Antibody recognition of a putative membrane protein insertion efficiency factor

The surface covered by this antibody Fv joins charged helical faces to a loop region rich in proline and aromatic residues. It belongs to a putative membrane protein insertion efficiency factor from Phenylobacterium zucineum. All structures and effects on binding described here were computed from a prediction model's view of the interface, and none was measured.

Target sequence: MNLYESCVRGALRAYKLTLSPLIGRQCRFFPTCSEYAAEALIGHGPVRGSWLTVRRLCRCHPWGPSGWDPPPPPRRKGAKWTCET

Starting design: VH: QVQLVESGGGVVRPGRSLRLSCAASGFTFRYYEMNWVRQAPGKGLEWVAYISPYIGTKYYRDSVKGRFTISRDDSKNTLYLQMNSLRTEDTAVYYCAREDAIYLDEDYYVSIMAVWGLGTTVTVSS VL: DIVMTQSPLSLSVTPGEPASISCRSSQSLVHYNGYNVLDWYLQKPGHSPQLLIYLASYRFSGVPDRFSGSGSGTEYTLKISRVEAEDVGVYYCMQEFEPPFTFGQGTKLEIK

The predicted pose of the binder on its target:
């Protein structure tokens, strides 16, 4: 586990212990926005992970959609494409 | 070749514990969402637990919350299910399953349980 | 929890004839992107389950063309245009709309 990943995990833990109880559960998706962000930042790196996180936050509000919404896996790490026809 | 092999099943009395293992080979285990799915004798399939690849986010069916713990060891390419306080209704064949991502377009993918192990049998009886 | 209800629970079919299996969910499975998050699995006797259809209508790699899925919202159908002997087993629908993920009760397909 490198320094970047440790920092992301530490930030998630700090958020869960401090701000999360104060803000409460606002996200209607699984996993939560903080879990999504940590997963995306570790899996895709800081640039692409941050982009995915911003897009998730745009979807995540009390009046928005709900359901299963994990970050996509990195394409170079076993992702597969299907024919859409 | 991609393979999942479960182990650790057996016959135990109610209240005891077992740990199931799922050994993965032929792929980079760290990258994949993993599930446990069980099937009681003569019954249908029942999802048990999920674990995410990087931070290990976990979800459980209600009937096993607080008793079962899903975990993974990416250095050993192994998925675990720690089953505590076993009940007779936990008697089943336990499968591990790897989720594969299928991209439908740039903005959407689906994860599906495409690769299954052979299963390991857990019997809980007095 | 989303309850998945299959009908019929057992089906006997003459080889070469069509078969149809229904699955109903207790709530909508429509994702915010418009896709129906429902999968179909087949468990052949003595084997692990295998994926047939995902997102209600997409055939998984290697699945014969005789299998097709349809439906939306809360009602879904798996159709087999011409049943073959190798199609024997138990068919399950499954929702992946939200945890806890749930399967239908299963439909046992037999050859007459």
């Amino acid at each position: 586990m490198n320094l970047y990943e440790s920092c992301v995990r530490g930030a998630l833990r700090a958020y869960k212990l401090t701000l999360s109880p104060l803000i409460g559960r606002q996200c209607r998706f699984f996993p939560t926005c903080s879990e999504y962000a940590a997963e995306a930042l570790i899996g895709h790196g800081p640039v692409r992970g941050s982009w995915l996180t911003v897009r998730r936050l745009c979807r995540c509000h009390p009046w928005g959609p709900s359901g299963w919404d994990p970050p996509p896996p990195p394409r170079r790490k076993g992702a597969k494409w299907t024919c859409e026809t | 070749q991609v393979q999942l092999v479960e182990s650790g099943g057996g016959v135990v009395r109610p209240g005891r514990s077992l740990r199931l293992s799922c050994a993965a080979s032929g792929f980079t285990f760290r990258y994949y969402e993993m599930n446990w799915v069980r099937q009681a004798p003569g019954k249908g399939l029942e999802w048990v637990a999920y674990i995410s690849p990087y931070i290990g986010t976990k979800y459980y069916r209600d009937s096993v919350k607080g008793r079962f713990t899903i975990s993974r060891d990416d250095s050993k390419n192994t998925l675990y299910l720690q089953m505590n306080s076993l009940r007779t209704e936990d008697t089943a064949v336990y499968y591990c399953a790897r989720e594969d991502a299928i991209y439908l377009d740039e903005d959407y993918y689906v994860s599906i349980m495409a690769v299954w192990g052979l299963g390991t049998t857990v019997t809980v009886s007095s | 929890d989303i309850v998945m209800t299959q009908s019929p629970l057992s089906l006997s079919v003459t080889p070469g004839e069509p078969a149809s299996i229904s699955c109903r969910s207790s709530q909508s499975l429509v994702h915010y992107n418009g896709y129906n998050v429902l999968d179909w699995y087949l468990q052949k006797p003595g084997h692990s389950p295998q994926l047939l259809i995902y997102l209600a209508s997409y055939r998984f790699s290697g699945v014969p063309d005789r299998f097709s899925g349809s439906g939306s919202g809360t009602e879904y159908t798996l159709k087999i245009s011409r049943v073959e002997a190798e199609d024997v087993g138990v068919y399950y629908c499954m929702q992946e709309f939200e945890p806890p993920f749930t399967f239908g009760q299963g439909t046992k397909l037999e050859i007459k």

The prefixes H: and L: mark the binder's heavy and light chains, and unprefixed residues are the target's. Numbering is sequential along each chain and follows no antibody scheme. Each step began from the best design so far.

1. The swap L:p.Glu98Trp in CDR-L3 lowered predicted affinity and was dropped. The glutamate had only grazed Gly67 and Trp68. The tryptophan could not be placed reliably, so the contacts left the decline unexplained.

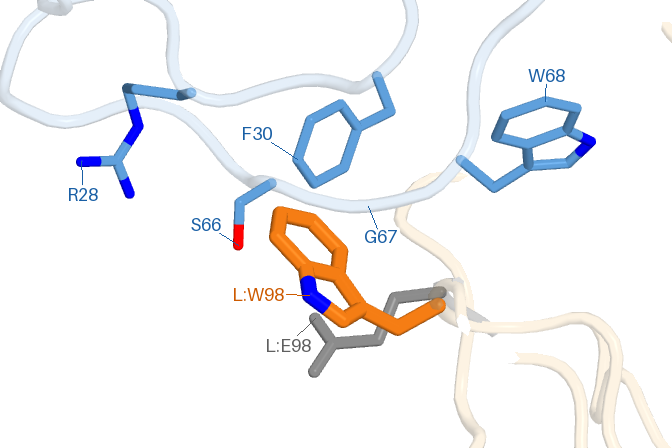
L:p.Glu98Trp near Phe30, Gly67 and Trp68, with the old side chain gray, the new one orange and target residues blue. These views use one predicted model apiece and draw its polar contacts as dashes; a bond that most other predictions lack is treated as absent in the text.

2. With L:p.His31Phe in CDR-L1, the design outperformed the start in silico, and the swap was kept. Histidine had brushed Trp68, whereas phenylalanine packed against Phe29, Gly67 and Trp68. A nonpolar ring probably suited this aromatic patch well enough to outweigh the loss of hydrogen bonds from L:Tyr32 to Arg59 and Asp69.

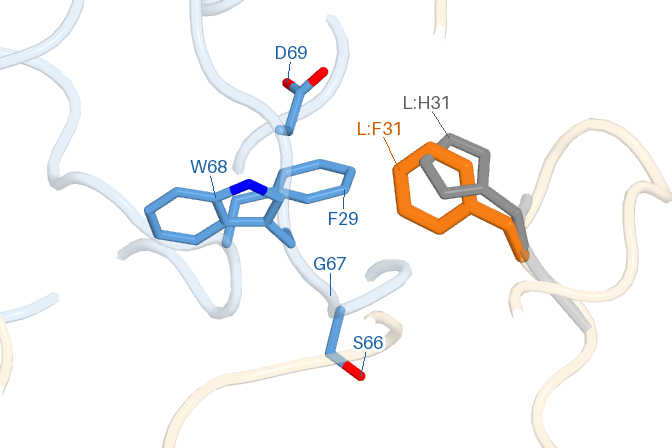
L:p.His31Phe beside target residues Phe29, Gly67 and Trp68.

3. Together, H:p.Glu33Met (CDR-H1), H:p.Ile55Gln (CDR-H2) and L:p.Glu96Met (CDR-L3) scored slightly below the best design so far and were discarded. H:Met33 made firmer contact with Pro70, H:Gln55 traded Glu35 for Leu12, and L:Met96 stayed at the fringe of Trp68. Losing the salt bridge from H:Asp107 to Arg55 may have offset the new packing.

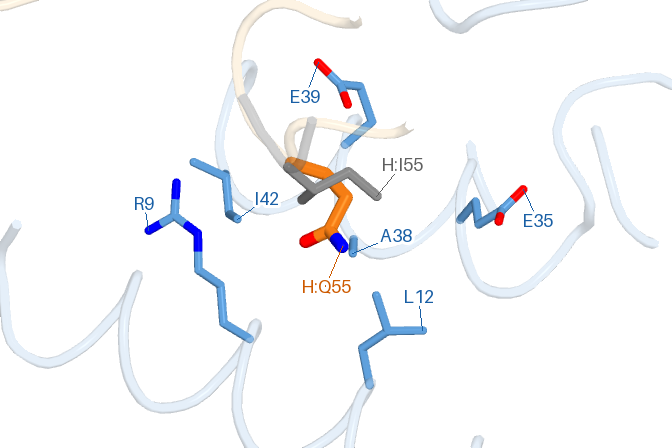
H:p.Ile55Gln among target residues Leu12, Glu35, Ala38 and Glu39.

4. Pairing H:p.Tyr109His (CDR-H3) with L:p.Glu96His (CDR-L3) raised predicted affinity, and both were carried forward. The tyrosine had lain along Pro71 to Pro73 and hydrogen-bonded to the backbone of Pro70 and Pro71, while H:His109 retained only Pro72. L:His96, like the glutamate, hardly reached Trp68. Although H:Tyr31 gained Lys77, the contacts did not readily explain the improvement.

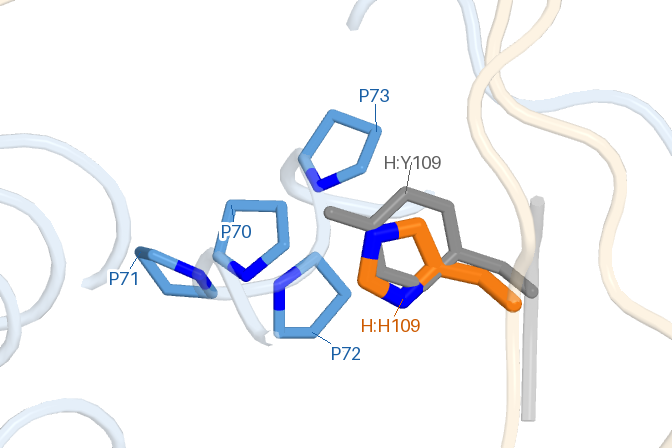
H:p.Tyr109His along the target's Pro70 to Pro73.

5. The CDR-H3 swaps H:p.Leu104Pro and H:p.Tyr108His left predicted affinity about the same and were not kept. The first exchanged a faint contact with Thr82 for one with Glu84, and neither ring at the second position engaged the target steadily. Both sites appeared peripheral.

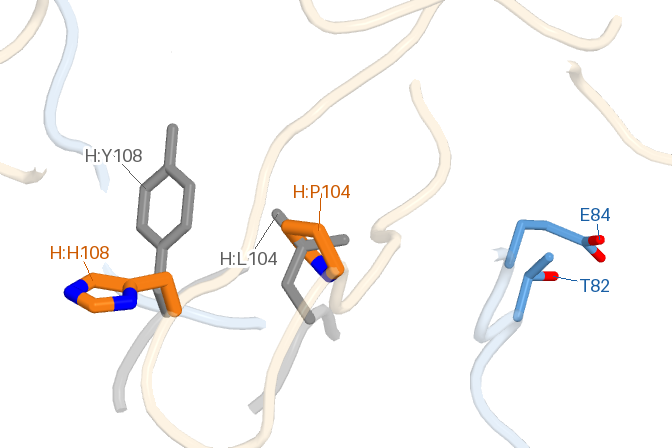
H:p.Leu104Pro and H:p.Tyr108His with target residues Thr82 and Glu84.

6. A variant with H:p.Tyr31Glu (CDR-H1), H:p.Asp100Gln and H:p.Tyr103Trp (both CDR-H3) scored about level with the best design so far and was set aside. H:Glu31 left Lys77 and formed a salt bridge with Arg76, while H:Gln100 gave one up at Lys80. H:Trp103 kept Pro72 and Trp81 and reached Arg75, but lacked the former hydrogen bonds to the target backbone. Gains and losses may have cancelled.

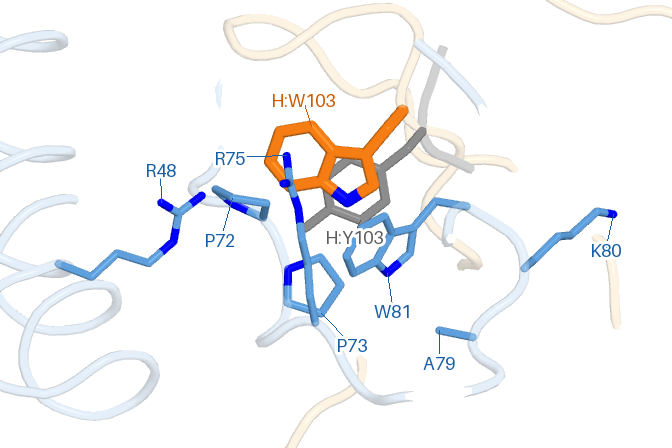
H:p.Tyr103Trp near target residues Pro72, Pro73, Arg75 and Trp81.

7. Predicted affinity was slightly higher with H:p.Arg30Tyr (CDR-H1), H:p.Ala101Gly (CDR-H3) and L:p.Phe60Ala (CDR-L2), which were all retained. The arginine had paired with Glu5 but sat close to the similarly charged Arg9. Neutral tyrosine hydrogen-bonded to both, plausibly easing repulsion. H:Gly101 replaced packing on Pro73 with a backbone hydrogen bond to Lys80, and the light-chain site had no stable contact before or after. No swap could be credited alone.

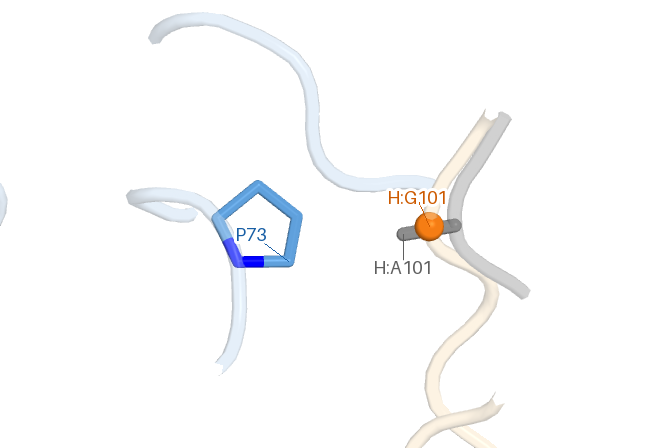
H:p.Ala101Gly beside the target's Pro73.

8. In CDR-H3, H:p.Ile102Phe and the reversion H:p.His109Tyr scored far below the best design so far and were rejected. H:Phe102 lost the isoleucine's packing on Thr82 and only skimmed Lys80 and Trp81. H:Tyr109 added contact with Pro70 and a hydrogen bond to the Pro71 backbone, while H:Tyr30 lost its bond to Arg9. As in step 4, the histidine-bearing design was favored despite the tyrosine's richer contacts.

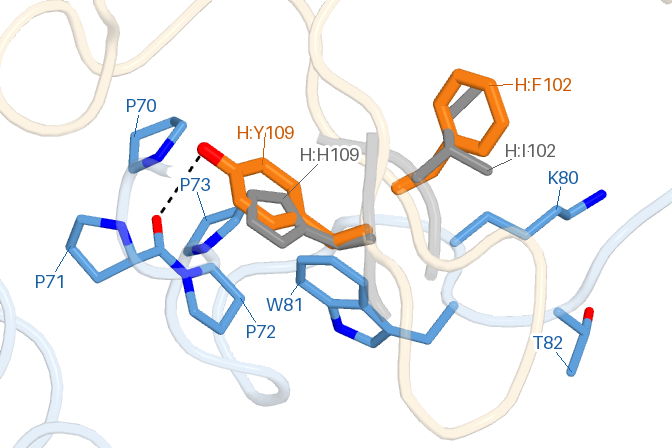
H:p.His109Tyr and H:p.Ile102Phe with the target's Pro70 to Pro73 and Lys80 to Thr82.

9. The reversions H:p.Tyr30Arg (CDR-H1) and L:p.Phe31His (CDR-L1) underperformed in silico and were dropped. Arginine recovered the Glu5 salt bridge but did not bond to Arg9. Histidine offered a hydrogen bond to the Trp68 backbone in place of packing across Phe29, Gly67, Trp68 and Asp69. In light of step 2, that lost packing probably contributed.

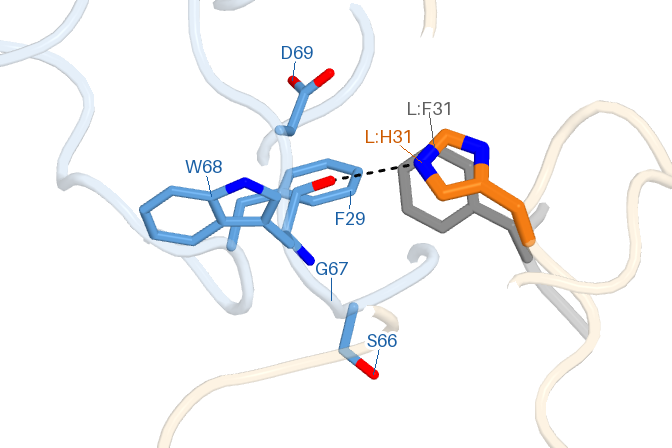
L:p.Phe31His near target residues Phe29, Gly67, Trp68 and Asp69.

10. Combining H:p.Tyr54Arg and H:p.Thr57His (CDR-H2) with L:p.His96Val (CDR-L3) gave much lower predicted affinity, and none was kept. H:Arg54 preserved the tyrosine's contacts and added a salt bridge to Glu39, H:His57 added a bond to the Glu35 backbone, and L:Val96 remained marginal. However, H:Tyr30 lost its bonds to Glu5 and Arg9, and H:Ile55 left Leu12. The new side chains may have unsettled their neighbours on the helices.

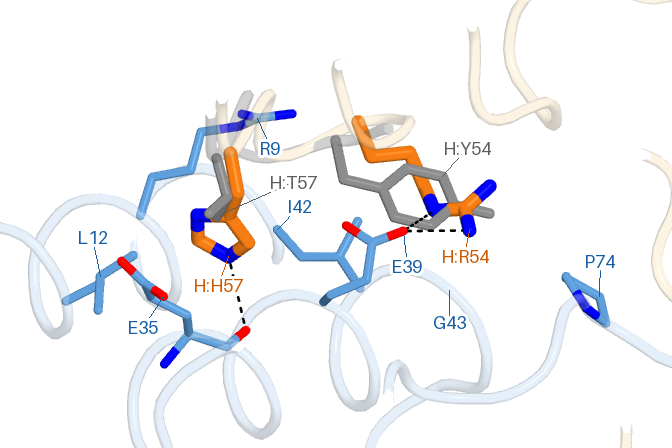
H:p.Tyr54Arg and H:p.Thr57His with target residues Arg9, Glu35, Glu39 and Ile42.

11. The set H:p.Tyr31Asp (CDR-H1), H:p.Ile102Phe and H:p.Asp107Tyr (both CDR-H3) performed about equally in silico and was not adopted. H:Asp31 exchanged Lys77 for Pro74 and a salt bridge to Arg76, and H:Phe102 held on to Thr82. H:Tyr107 gave up the charge pairing with Arg55 but lay against it and Trp51, which may have compensated.

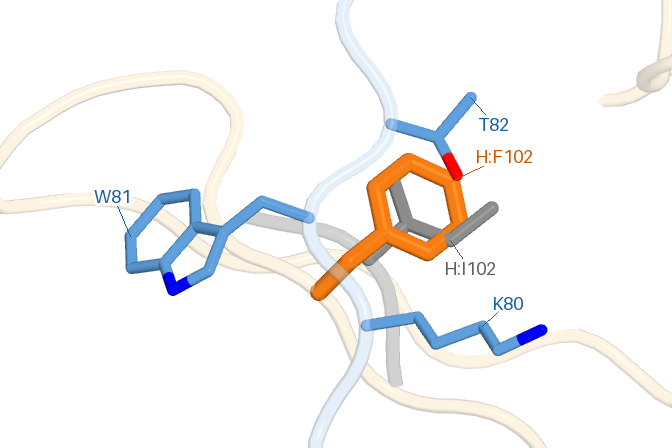
H:p.Ile102Phe beside target residues Lys80, Trp81 and Thr82.

12. With H:p.Glu106Trp and H:p.Asp107Gln (CDR-H3) plus L:p.Phe31Asn (CDR-L1), the design scored far below the best design so far and was discarded. H:Trp106 turned glancing contacts with Arg75 and Trp81 into packing, while H:Gln107 reduced the Arg55 salt bridge to a hydrogen bond. Small, polar L:Asn31 lost all steady contact with the aromatic patch, a likely cost though not one tested alone.

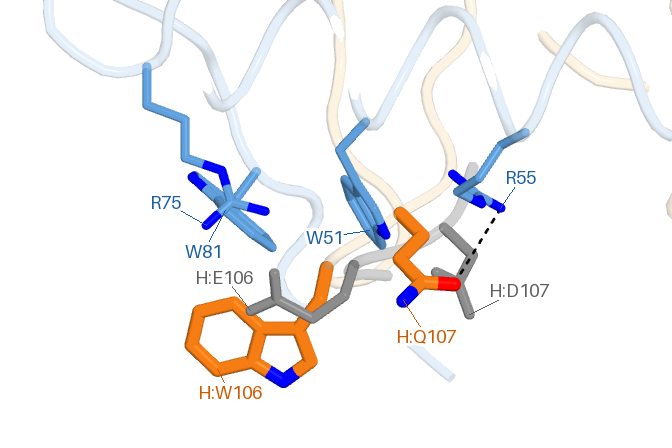
H:p.Glu106Trp and H:p.Asp107Gln with target residues Trp51, Arg55, Arg75 and Trp81.

13. The swaps H:p.Ile55Trp (CDR-H2) and L:p.Tyr54Leu (framework) lowered predicted affinity and were abandoned. Tryptophan kept Leu12, Glu35 and Ala38 and extended to Arg9, Arg13 and Lys16, while L:Leu54 lost a slight touch on Thr82. H:Tyr30 again lost its bonds to Glu5 and Arg9, suggesting that the bulky indole displaced a useful neighbour.

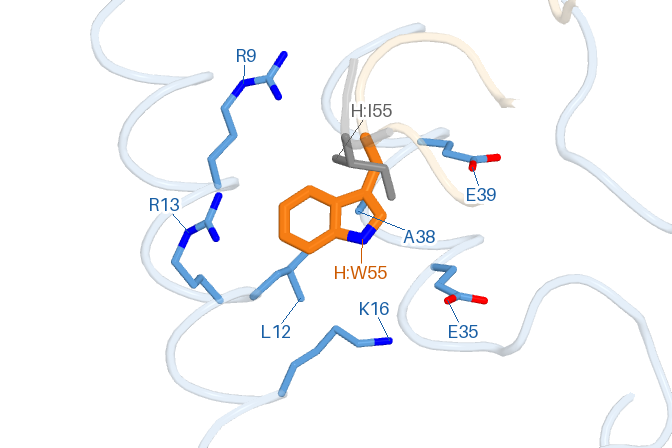
H:p.Ile55Trp among target residues Arg9, Leu12, Arg13, Lys16, Glu35 and Ala38.

14. Together, H:p.Glu33Pro (CDR-H1), H:p.Ile102Phe and H:p.Ser111Tyr (both CDR-H3) scored slightly above the best design so far and were carried forward. Serine had scarcely met Pro70, whereas tyrosine rested on it and hydrogen-bonded to the Pro71 backbone. H:Pro33 lost faint contacts with Trp68 and Pro70, and H:Phe102 left Thr82. Aromatic rings stack well on proline, so H:Tyr111 may have helped, as may new CDR-H1 contacts with Arg76 and Lys77.

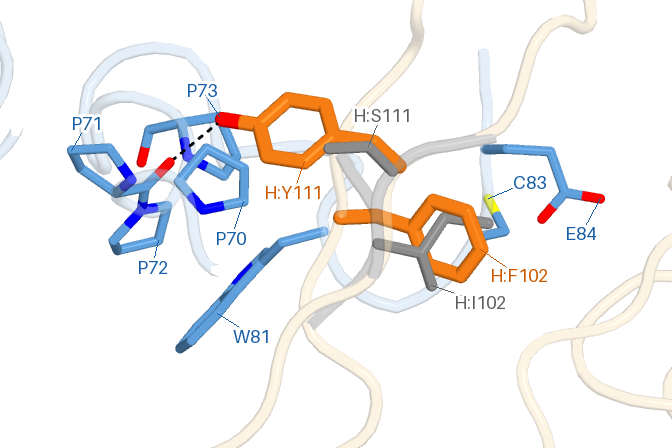
H:p.Ile102Phe and H:p.Ser111Tyr near the target's Pro70 to Pro73 and Trp81.

15. The CDR-H3 pair H:p.Gly101Tyr and H:p.Phe102Asn underperformed in silico and was dropped. Both old residues had merely brushed Pro73. H:Tyr101 now packed against Pro73, Lys80 and Trp81, and H:Asn102 against Trp81 and Cys83. Meanwhile H:Tyr31 and H:Tyr32 stopped packing on Lys77, and H:Tyr103 lost a hydrogen bond to Arg48, possibly an unfavorable trade.

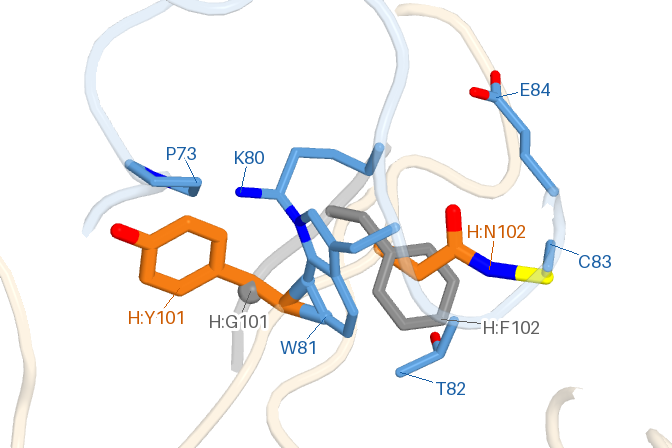
H:p.Gly101Tyr and H:p.Phe102Asn with target residues Pro73, Lys80, Trp81 and Cys83.

16. After H:p.Tyr31Asp (CDR-H1) and L:p.Phe31His (CDR-L1), predicted affinity was essentially unchanged, and neither was kept. L:His31 again surrendered broad packing and just reached Trp68. H:Asp31 replaced the tyrosine's contacts at Arg76 and Lys77 with an Arg76 salt bridge and packing on Trp81, perhaps making up the difference.

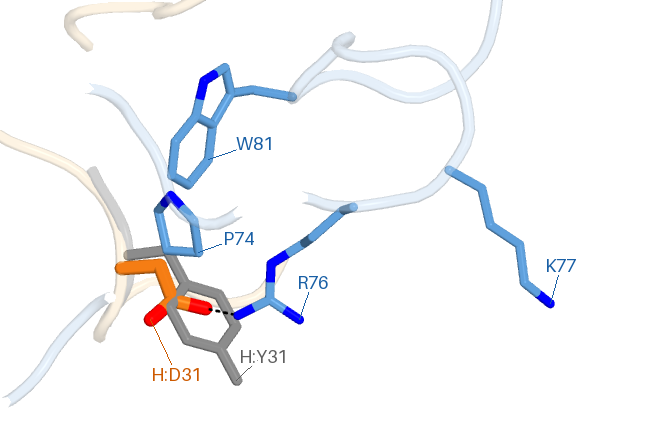
H:p.Tyr31Asp near target residues Arg76, Lys77 and Trp81.

The design from step 14 was the best overall, with predicted affinity far above the start and an interface modelled with moderate confidence. It carried the swaps of steps 2, 4, 7 and 14.

Final design: VH: QVQLVESGGGVVRPGRSLRLSCAASGFTFYYYPMNWVRQAPGKGLEWVAYISPYIGTKYYRDSVKGRFTISRDDSKNTLYLQMNSLRTEDTAVYYCAREDGFYLDEDYHVYIMAVWGLGTTVTVSS VL: DIVMTQSPLSLSVTPGEPASISCRSSQSLVFYNGYNVLDWYLQKPGHSPQLLIYLASYRASGVPDRFSGSGSGTEYTLKISRVEAEDVGVYYCMQHFEPPFTFGQGTKLEIK

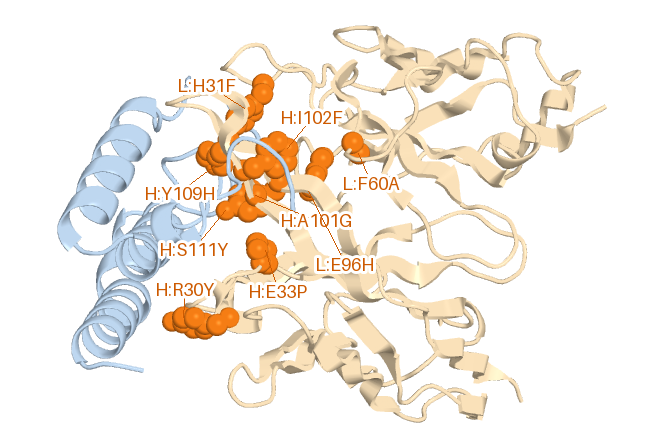
The final complex, with the target pale blue, the binder pale orange and side chains that differ from the start as orange spheres.

The predictions favored nonpolar rings on the target's aromatic patch of Phe29, Phe30 and Trp68. L:Phe31, the only gain isolated by a single swap, worked there alongside L:Pro99, L:Phe101, H:Tyr50 and H:Tyr59. Along Pro70 to Pro73, the favored design used rings that also hydrogen-bonded to the backbone: H:Tyr103, H:His109 and H:Tyr111. On the helices it placed neutral, polar H:Tyr30 between Glu5 and Arg9, aromatic H:Tyr54 over Ile42, aliphatic H:Ile55 against Leu12 and Ala38, and acidic H:Asp107 opposite Arg55, although that charge appeared replaceable.

The predictions argued against a small polar residue in place of L:Phe31 and against added charge or bulk at H:Tyr54 and H:Ile55, with the caution that this evidence came mostly from grouped swaps. Extra contacts alone were a poor guide, and every variant seen to lose the bond from H:Tyr30 to Arg9 scored lower, whatever it gained elsewhere.